Designing a minibinder for an ECF sigma factor

The target is an RNA polymerase sigma-70 factor of the ECF subfamily, from Sphingobacteriaceae.

Target sequence: MLNFPPANMTDYAQYDDTQLVELLQKRDTLAYTEIYTRFWPTLFRHALRMLRDEDDATDVVQDIFVVLWEKAAALNLSGSLAGYLYRATRNRVIDRIARHKLEQQYLNSLEDYLKQGAPLADEALIASELAQRIEMEVAKLPKKMQRIFSMRQEAQHSYREIAESIGTTEGNVKKQLYNAMKLMKSKFHVLFLMGLWYVLIFLYRHFF

Starting binder: SKEEIIRELRSHIKIILSEIRVVKYLYKIAKETADGEEARKIREELKEELDIAYKVLKILEEILEELEE

Computed backbone of the complex, before any changes:
Amino acid sequence: MLNFPPANMTDYAQYDDTQLVELLQKRDTLAYTEIYTRFWPTLFRHALRMLRDEDDATDVVQDIFVVLWEKAAALNLSGSLAGYLYRATRNRVIDRIARHKLEQQYLNSLEDYLKQGAPLADEALIASELAQRIEMEVAKLPKKMQRIFSMRQEAQHSYREIAESIGTTEGNVKKQLYNAMKLMKSKFHVLFLMGLWYVLIFLYRHFF
Amino acid sequence: SKEEIIRELRSHIKIILSEIRVVKYLYKIAKETADGEEARKIREELKEELDIAYKVLKILEEILEELEE
């Protein structure tokens, strides 16, 4: 039986995947962090290659690790941790690709509709109403928040660039943007629920 | 009446797509600007709204496709 000299109490990089999973099941945060560090770059590259969008790829991989942590105590892998993470990544990527196709399907249907001679004015009016709805909710924000919210959205300015433009810190820009997001979320949550109710009523009236 | 159903259906689809764009942007902000329990719950709620919105969008587009055949 050999004792190693302690330079660090535990070096989680020395554990294999099976040992990390056993520690994760006990809610060991350092094991979770090691798994994240070990697998993130590979999973991200796979997701990015297929999605071609950094935000979507980041979101997919983050979701997988959130679920891994939330289900850690009950985790029962039939195969390797790597296999589990790869399959989860692929499944979420497929879902994201399907969602993108749904968005494109509407654009294709609109193109066909216009080719049949449908009134262009009606479609332009509808698009203007959608843009106005978003602008109306932004316009209700405090003036400083409006400016920050719009600069981040429209021109994709970095937080540093926004901070310099307004004469404040990056930390304050992030704080203001987070608060603006919360205000917008509360307004759009209600509108989202109303939209769902109208769809349900429409479907019931015409199909049930 | 079929033309009226299709027009109303297209209106619902446009509204759902507009809401998806807004929720995606709010999710991006929540992800980029904060961490902790509150931000995590907000991200989860926004993801649930997105999941529902895409399921509704799929149903509406399938119905539209059938009506236009």

All structures here, and all verdicts on whether a change helps binding, are computed rather than measured.

1. Q: What's the predicted binding outcome of Leu9→Trp/Lys31→Ser/Thr33→Met in the binder? A: A large reduction. In the starting design, Leu9 rests on target Phe202, Lys31 grazes Gln62, and Thr33 sits among Tyr159, Lys174 and Leu177. The mutant cannot be placed reliably, so crowding by the bigger side chains is only a guess.

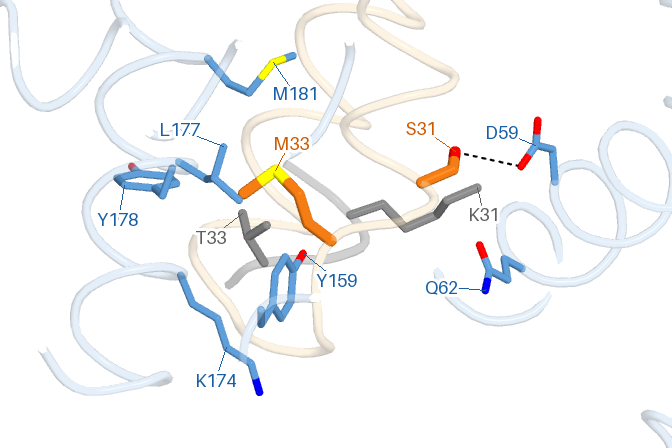
Thr33→Met and Lys31→Ser near target Tyr159, Lys174 and Gln62, with old side chains gray, new ones orange and target residues blue. Throughout, dashed lines are the polar contacts of just the one model drawn; the description keeps to bonds found in a majority of the models.

2. Q: How would Ser18→Arg/Tyr25→Ile/Glu32→Tyr/Lys58→Phe change engagement with the target? A: It greatly weakens predicted engagement. The original residues meet target Leu130, Phe149, Arg152 and Leu102, respectively. No dependable pose emerges, but tyrosine cannot replace Glu32's salt bridge, and arginine may suit the greasy Leu130 poorly.

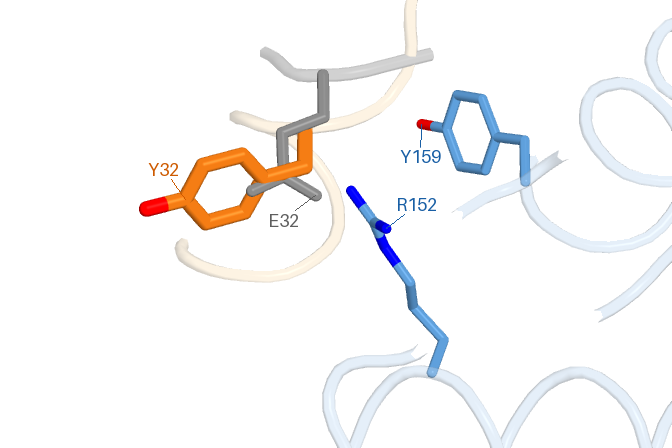
Glu32→Tyr beside target Arg152 and Tyr159.

3. Q: What's Glu8→Asp/Leu26→Phe/Leu57→Gln likely to do to binding? A: Likely diminish it sharply. Glu8 pairs with target Arg205, Leu57 touches Leu102, and Leu26 nestles among Phe149, Met181, Met184 and Lys185. A rigid ring might overfill that pocket, though the mutant's placement is too uncertain to tell.

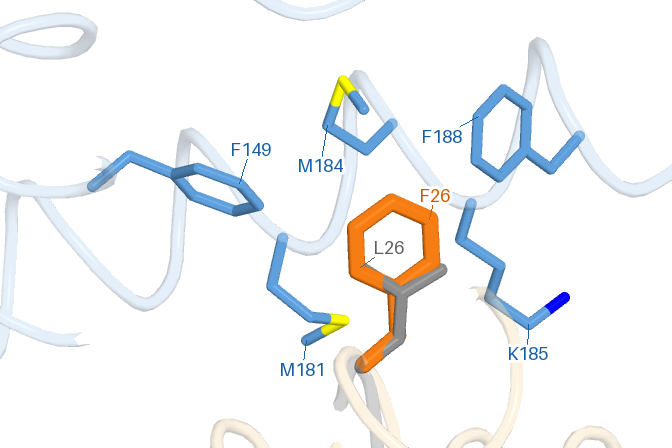
Leu26→Phe, overlaid on the earlier pose, among target Phe149, Met181 and Met184.

4. Q: Is Glu38→Asp/Leu60→Asn expected to increase affinity? A: No; a large decrease is expected. On the binder's second helix, Glu38 bonds to target Tyr178 and Lys182, while Leu60 covers Val199. Shorter reach and lost hydrophobic surface could both matter, but there is no trustworthy pose to check.

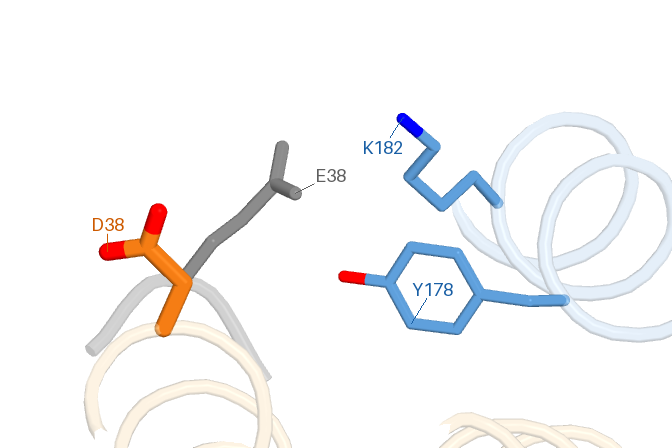
Glu38→Asp, overlaid on the earlier pose, beside target Tyr178 and Lys182.

5. Q: What's the predicted binding outcome of Ile63→Lys? A: An improvement. Near the end of the second helix, Ile63 touches target Phe207; lysine reaches Phe208 too, probably using its long carbon stem. Binder Ile5 and Leu9 also gain Phe207, although Ile5 leaves Phe202 and His206 and Glu8 loses its salt bridge. This becomes the best design so far.

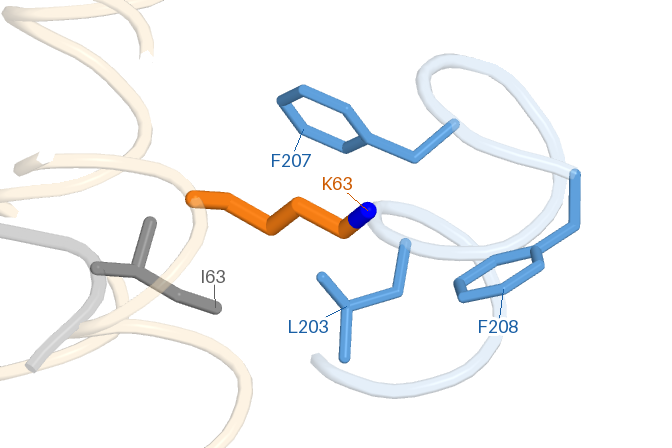
Ile63→Lys near target Leu203, Phe207 and Phe208.

6. Q: How would His12→Asn/Val22→Phe/Tyr25→Phe/Glu49→Lys change engagement? A: It strengthens modelled engagement. Phe22, on the first helix, fills a hydrophobic patch of target Ile134, Phe149, Met184 and Phe188, where valine reaches just Arg133 and Phe188. Binder ring 25 moves from Ile134 to Phe149, Arg152 and Gln153. Asn12 gives up target Tyr198, and Lys49 keeps a hydrogen bond to His189 but loses the Lys185 salt bridge. Fuller packing may explain the gain, though no change is tested alone. All four carry forward.

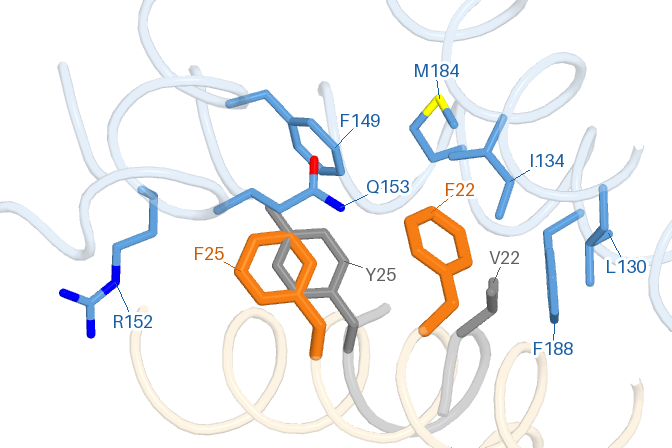
Val22→Phe and Tyr25→Phe among target Ile134, Phe149, Gln153 and Phe188.

7. Q: What's Lys14→Glu/Ala30→Ser likely to do to binding? A: Likely enhance it. Binder position 14 trades a salt bridge with target Glu123 for a faint touch on Ala127, while position 30 stays against Met181. Binder Ile15 gains Ala127 and Thr33 gains Tyr178, but other contacts disappear, leaving no clear explanation. Both changes are kept.

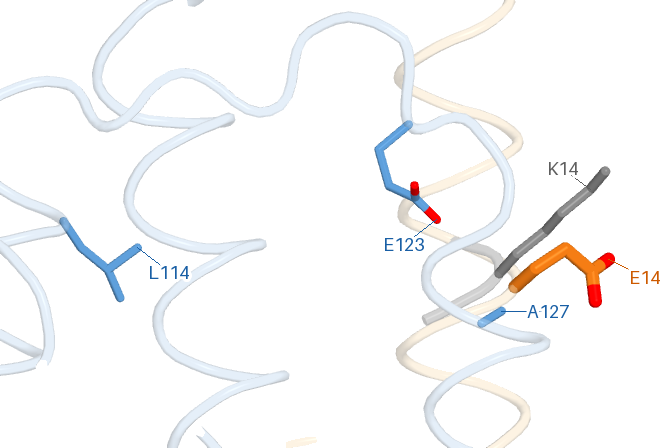
Lys14→Glu near target Glu123 and Ala127.

8. Q: Is Phe25→Tyr/Lys49→Thr/Ala53→Ser/Ile59→Val expected to increase affinity? A: No; a large decrease is expected. Tyr25 adds hydrogen bonds to the target backbone at Phe149 and Gln153, Val59 adds Phe208, and position 53 still skims Phe192. However, Thr49 loses the bond to target His189, and binder Ile15 and Glu19 come away from Gly195. Those losses may outweigh the gains.

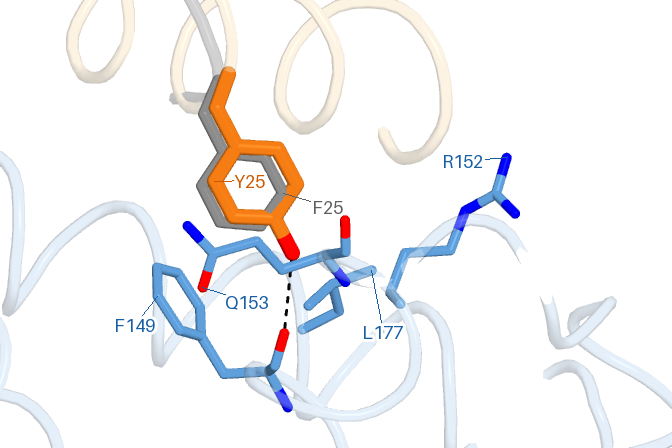
Phe25→Tyr beside target Phe149, Arg152 and Gln153.

9. Q: What's the predicted binding outcome of Ser11→Ala/Phe22→Ile/Glu32→Lys? A: A large reduction. Binder position 11 has no steady partner either way. Ile22 loses target Ile134, Phe149 and Met184, while Lys32 forfeits the Arg152 salt bridge and the Tyr159 hydrogen bond. The binder shifts, plausibly because of both thinner packing and the reversed charge.

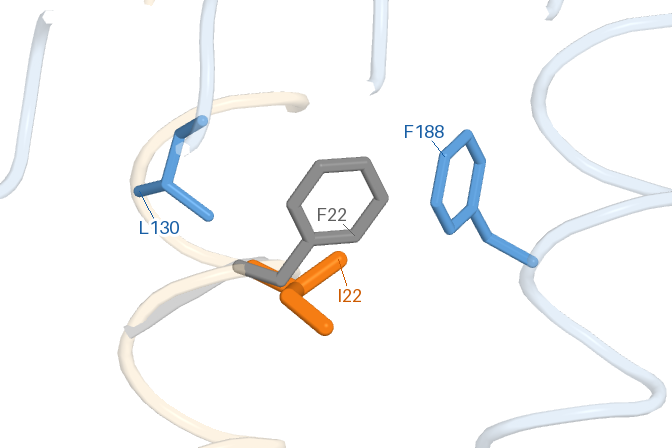
Phe22→Ile near target Leu130 and Phe188, with the old binder overlaid on the new pose.

10. Q: How would Ser11→Leu/Glu14→Val/Ile29→Lys/Ile52→Tyr change engagement? A: It greatly weakens predicted engagement. Ser11 and Glu14 offer little contact, but Ile52 leans on target Leu196, and Ile29 on Phe149, Leu177 and Met181. Putting lysine's charge into that oily cluster is a reasonable suspect, although the mutant yields no convincing pose.

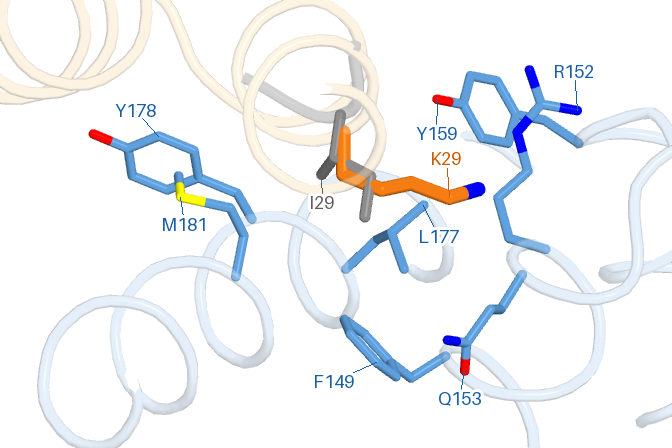
Ile29→Lys, overlaid on the earlier pose, among target Phe149, Leu177 and Met181.

11. Q: What's Asn12→Gln/Glu19→Asp/Lys49→Ser/Leu67→Phe likely to do to binding? A: Likely diminish it. Asp19 gains a salt bridge to target Arg133 but no longer reaches Gly195. Gln12 loses target Tyr198 and Phe202, Ser49 loses His189, and Phe67 stays on Phe207. The pose shifts and binder Ile15 sheds contacts, suggesting a looser fit.

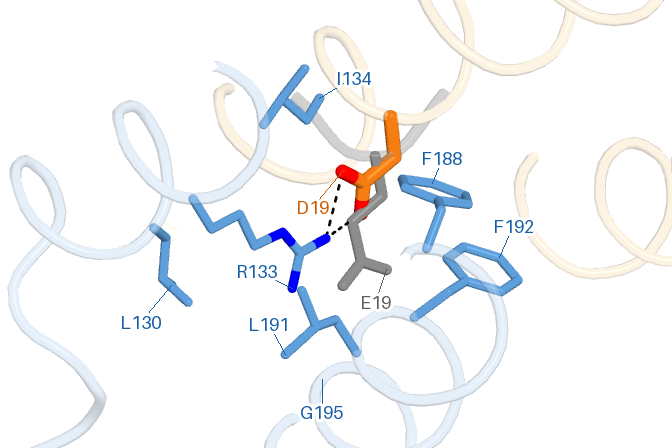
Glu19→Asp near target Arg133, Phe188, Phe192 and Gly195.

12. Q: Is Thr33→Val expected to increase affinity? A: No; little change is expected. At the end of the first helix, valine keeps target Lys174 and Tyr178 and exchanges Leu177 for Tyr159. The two side chains are similarly shaped, so threonine's hydroxyl appears dispensable. Thr33 stays.

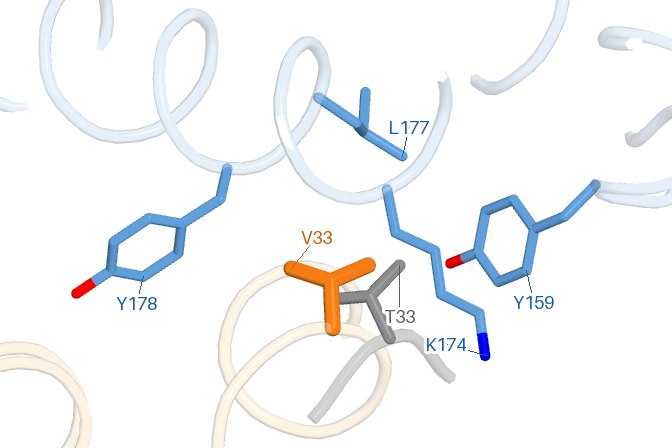
Thr33→Val among target Tyr159, Lys174, Leu177 and Tyr178.

13. Q: What's the predicted binding outcome of Ser11→Gly/Glu19→Leu? A: No meaningful shift. Gly11 merely brushes target Glu123, and Leu19 lies against Phe188, Phe192 and Gly195 just as glutamate does. Reach seems to matter more than charge at binder position 19. Neither change is kept.

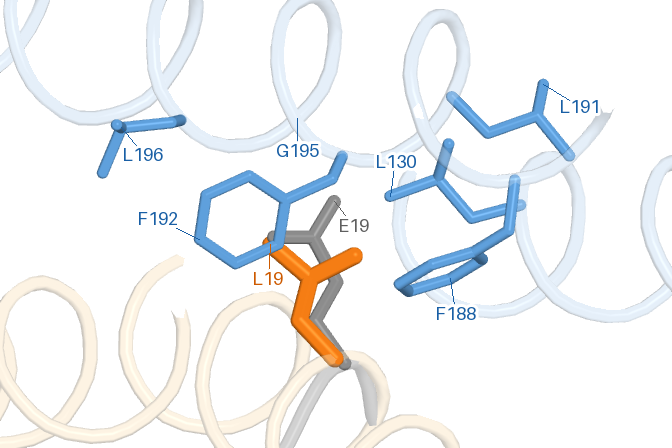
Glu19→Leu near target Phe188, Phe192 and Gly195, with the old binder overlaid on the new pose.

14. Q: How would Glu8→Gly change engagement? A: It leaves modelled engagement about the same. Removing the side chain nearly erases its contact with target Phe202, which binder Leu60 also loses. These contacts apparently contribute little. The best design so far retains Glu8.

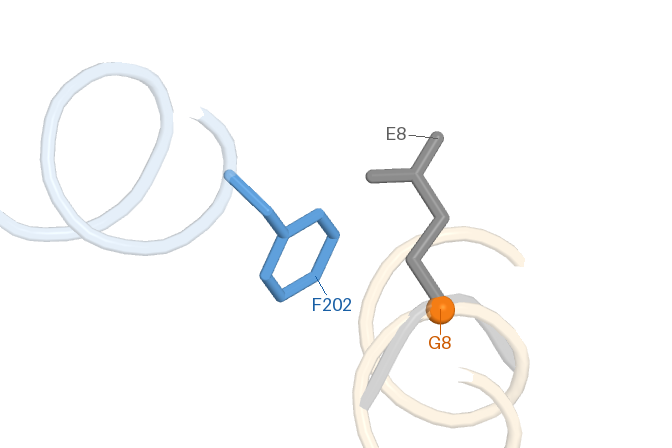
Glu8→Gly beside target Phe202, with the old binder overlaid on the new pose.

15. Q: What's Phe25→Tyr/Ala34→Thr/Glu38→Tyr likely to do to binding? A: Likely diminish it. Tyr25 again bonds to the target backbone, and Thr34, in the binder's loop, stays on Tyr178. Tyr38 loses glutamate's hydrogen bond to target Tyr178 and its salt bridge to Lys182, a plausible but unisolated cause.

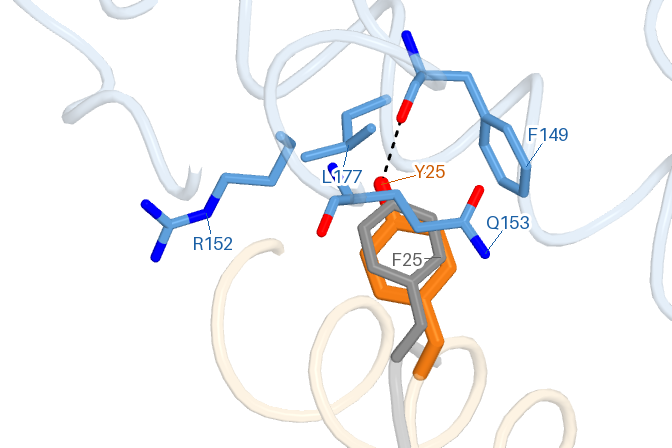
Phe25→Tyr near target Phe149, Gln153 and Leu177.

16. Q: Is Ile5→Leu/Ser18→Ile/Val23→Leu expected to increase affinity? A: Yes, an increase is expected. Leu5 adds target Phe202 and His206 to its Phe207 contact. Ile18 settles onto Ala127 and Leu130, where serine only grazes Ala127, and Leu23 reaches Phe192 as well as Phe188. Broader hydrophobic coverage along the first helix probably explains their joint gain, and all three are kept.

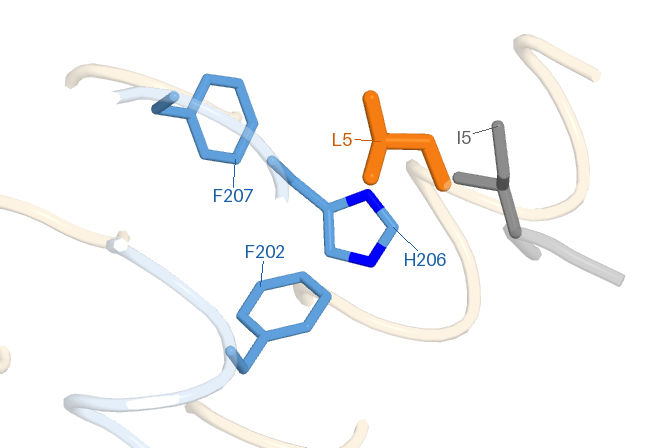
Ile5→Leu beside target Phe202, His206 and Phe207.

Mutant 16 is the best design overall and is predicted to bind far better than the start. It also carries the changes from mutants 5, 6 and 7.

Final binder: SKEELIRELRSNIEIILIEIRFLKFLYKISKETADGEEARKIREELKEKLDIAYKVLKILEEKLEELEE

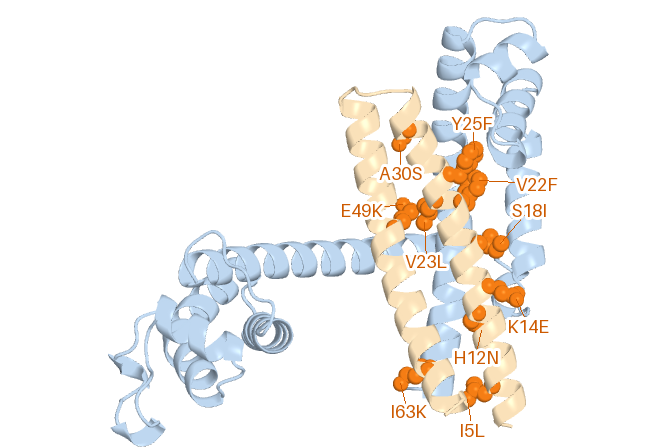
The final complex, with the target pale blue, the binder pale orange and side chains that differ from the start as orange spheres.

What does this target want? The predictions favor a long hydrophobic face on the binder's first helix. Phe22, Phe25, Leu26 and Ile29 surround target Phe149, while Ile15 and Ile18 cover the area around Ala127 and Leu23 meets Phe188 and Phe192. At one end, binder Leu5, Leu9 and a long lysine at 63 gather on target Phe207. Only that lysine's benefit is shown in isolation.

The favored polar contacts are glutamates at binder positions 32 and 38, facing target Arg152 and Lys182, and a side chain at 49 long enough to hydrogen-bond with His189. Binder position 33 accepts threonine or valine, 19 accepts glutamate or leucine, and 8 tolerates glycine.

The warnings come from combined changes, so they are tentative. Avoid charge at 29, a smaller residue at 22, extra bulk at 26, a polar residue at 60, shorter side chains at 19 and 49, and replacing Glu32 or Glu38. Both mutants that restore Tyr25 are predicted to bind worse despite its hydrogen bonds, so weigh any new bond against what the rest of the interface loses.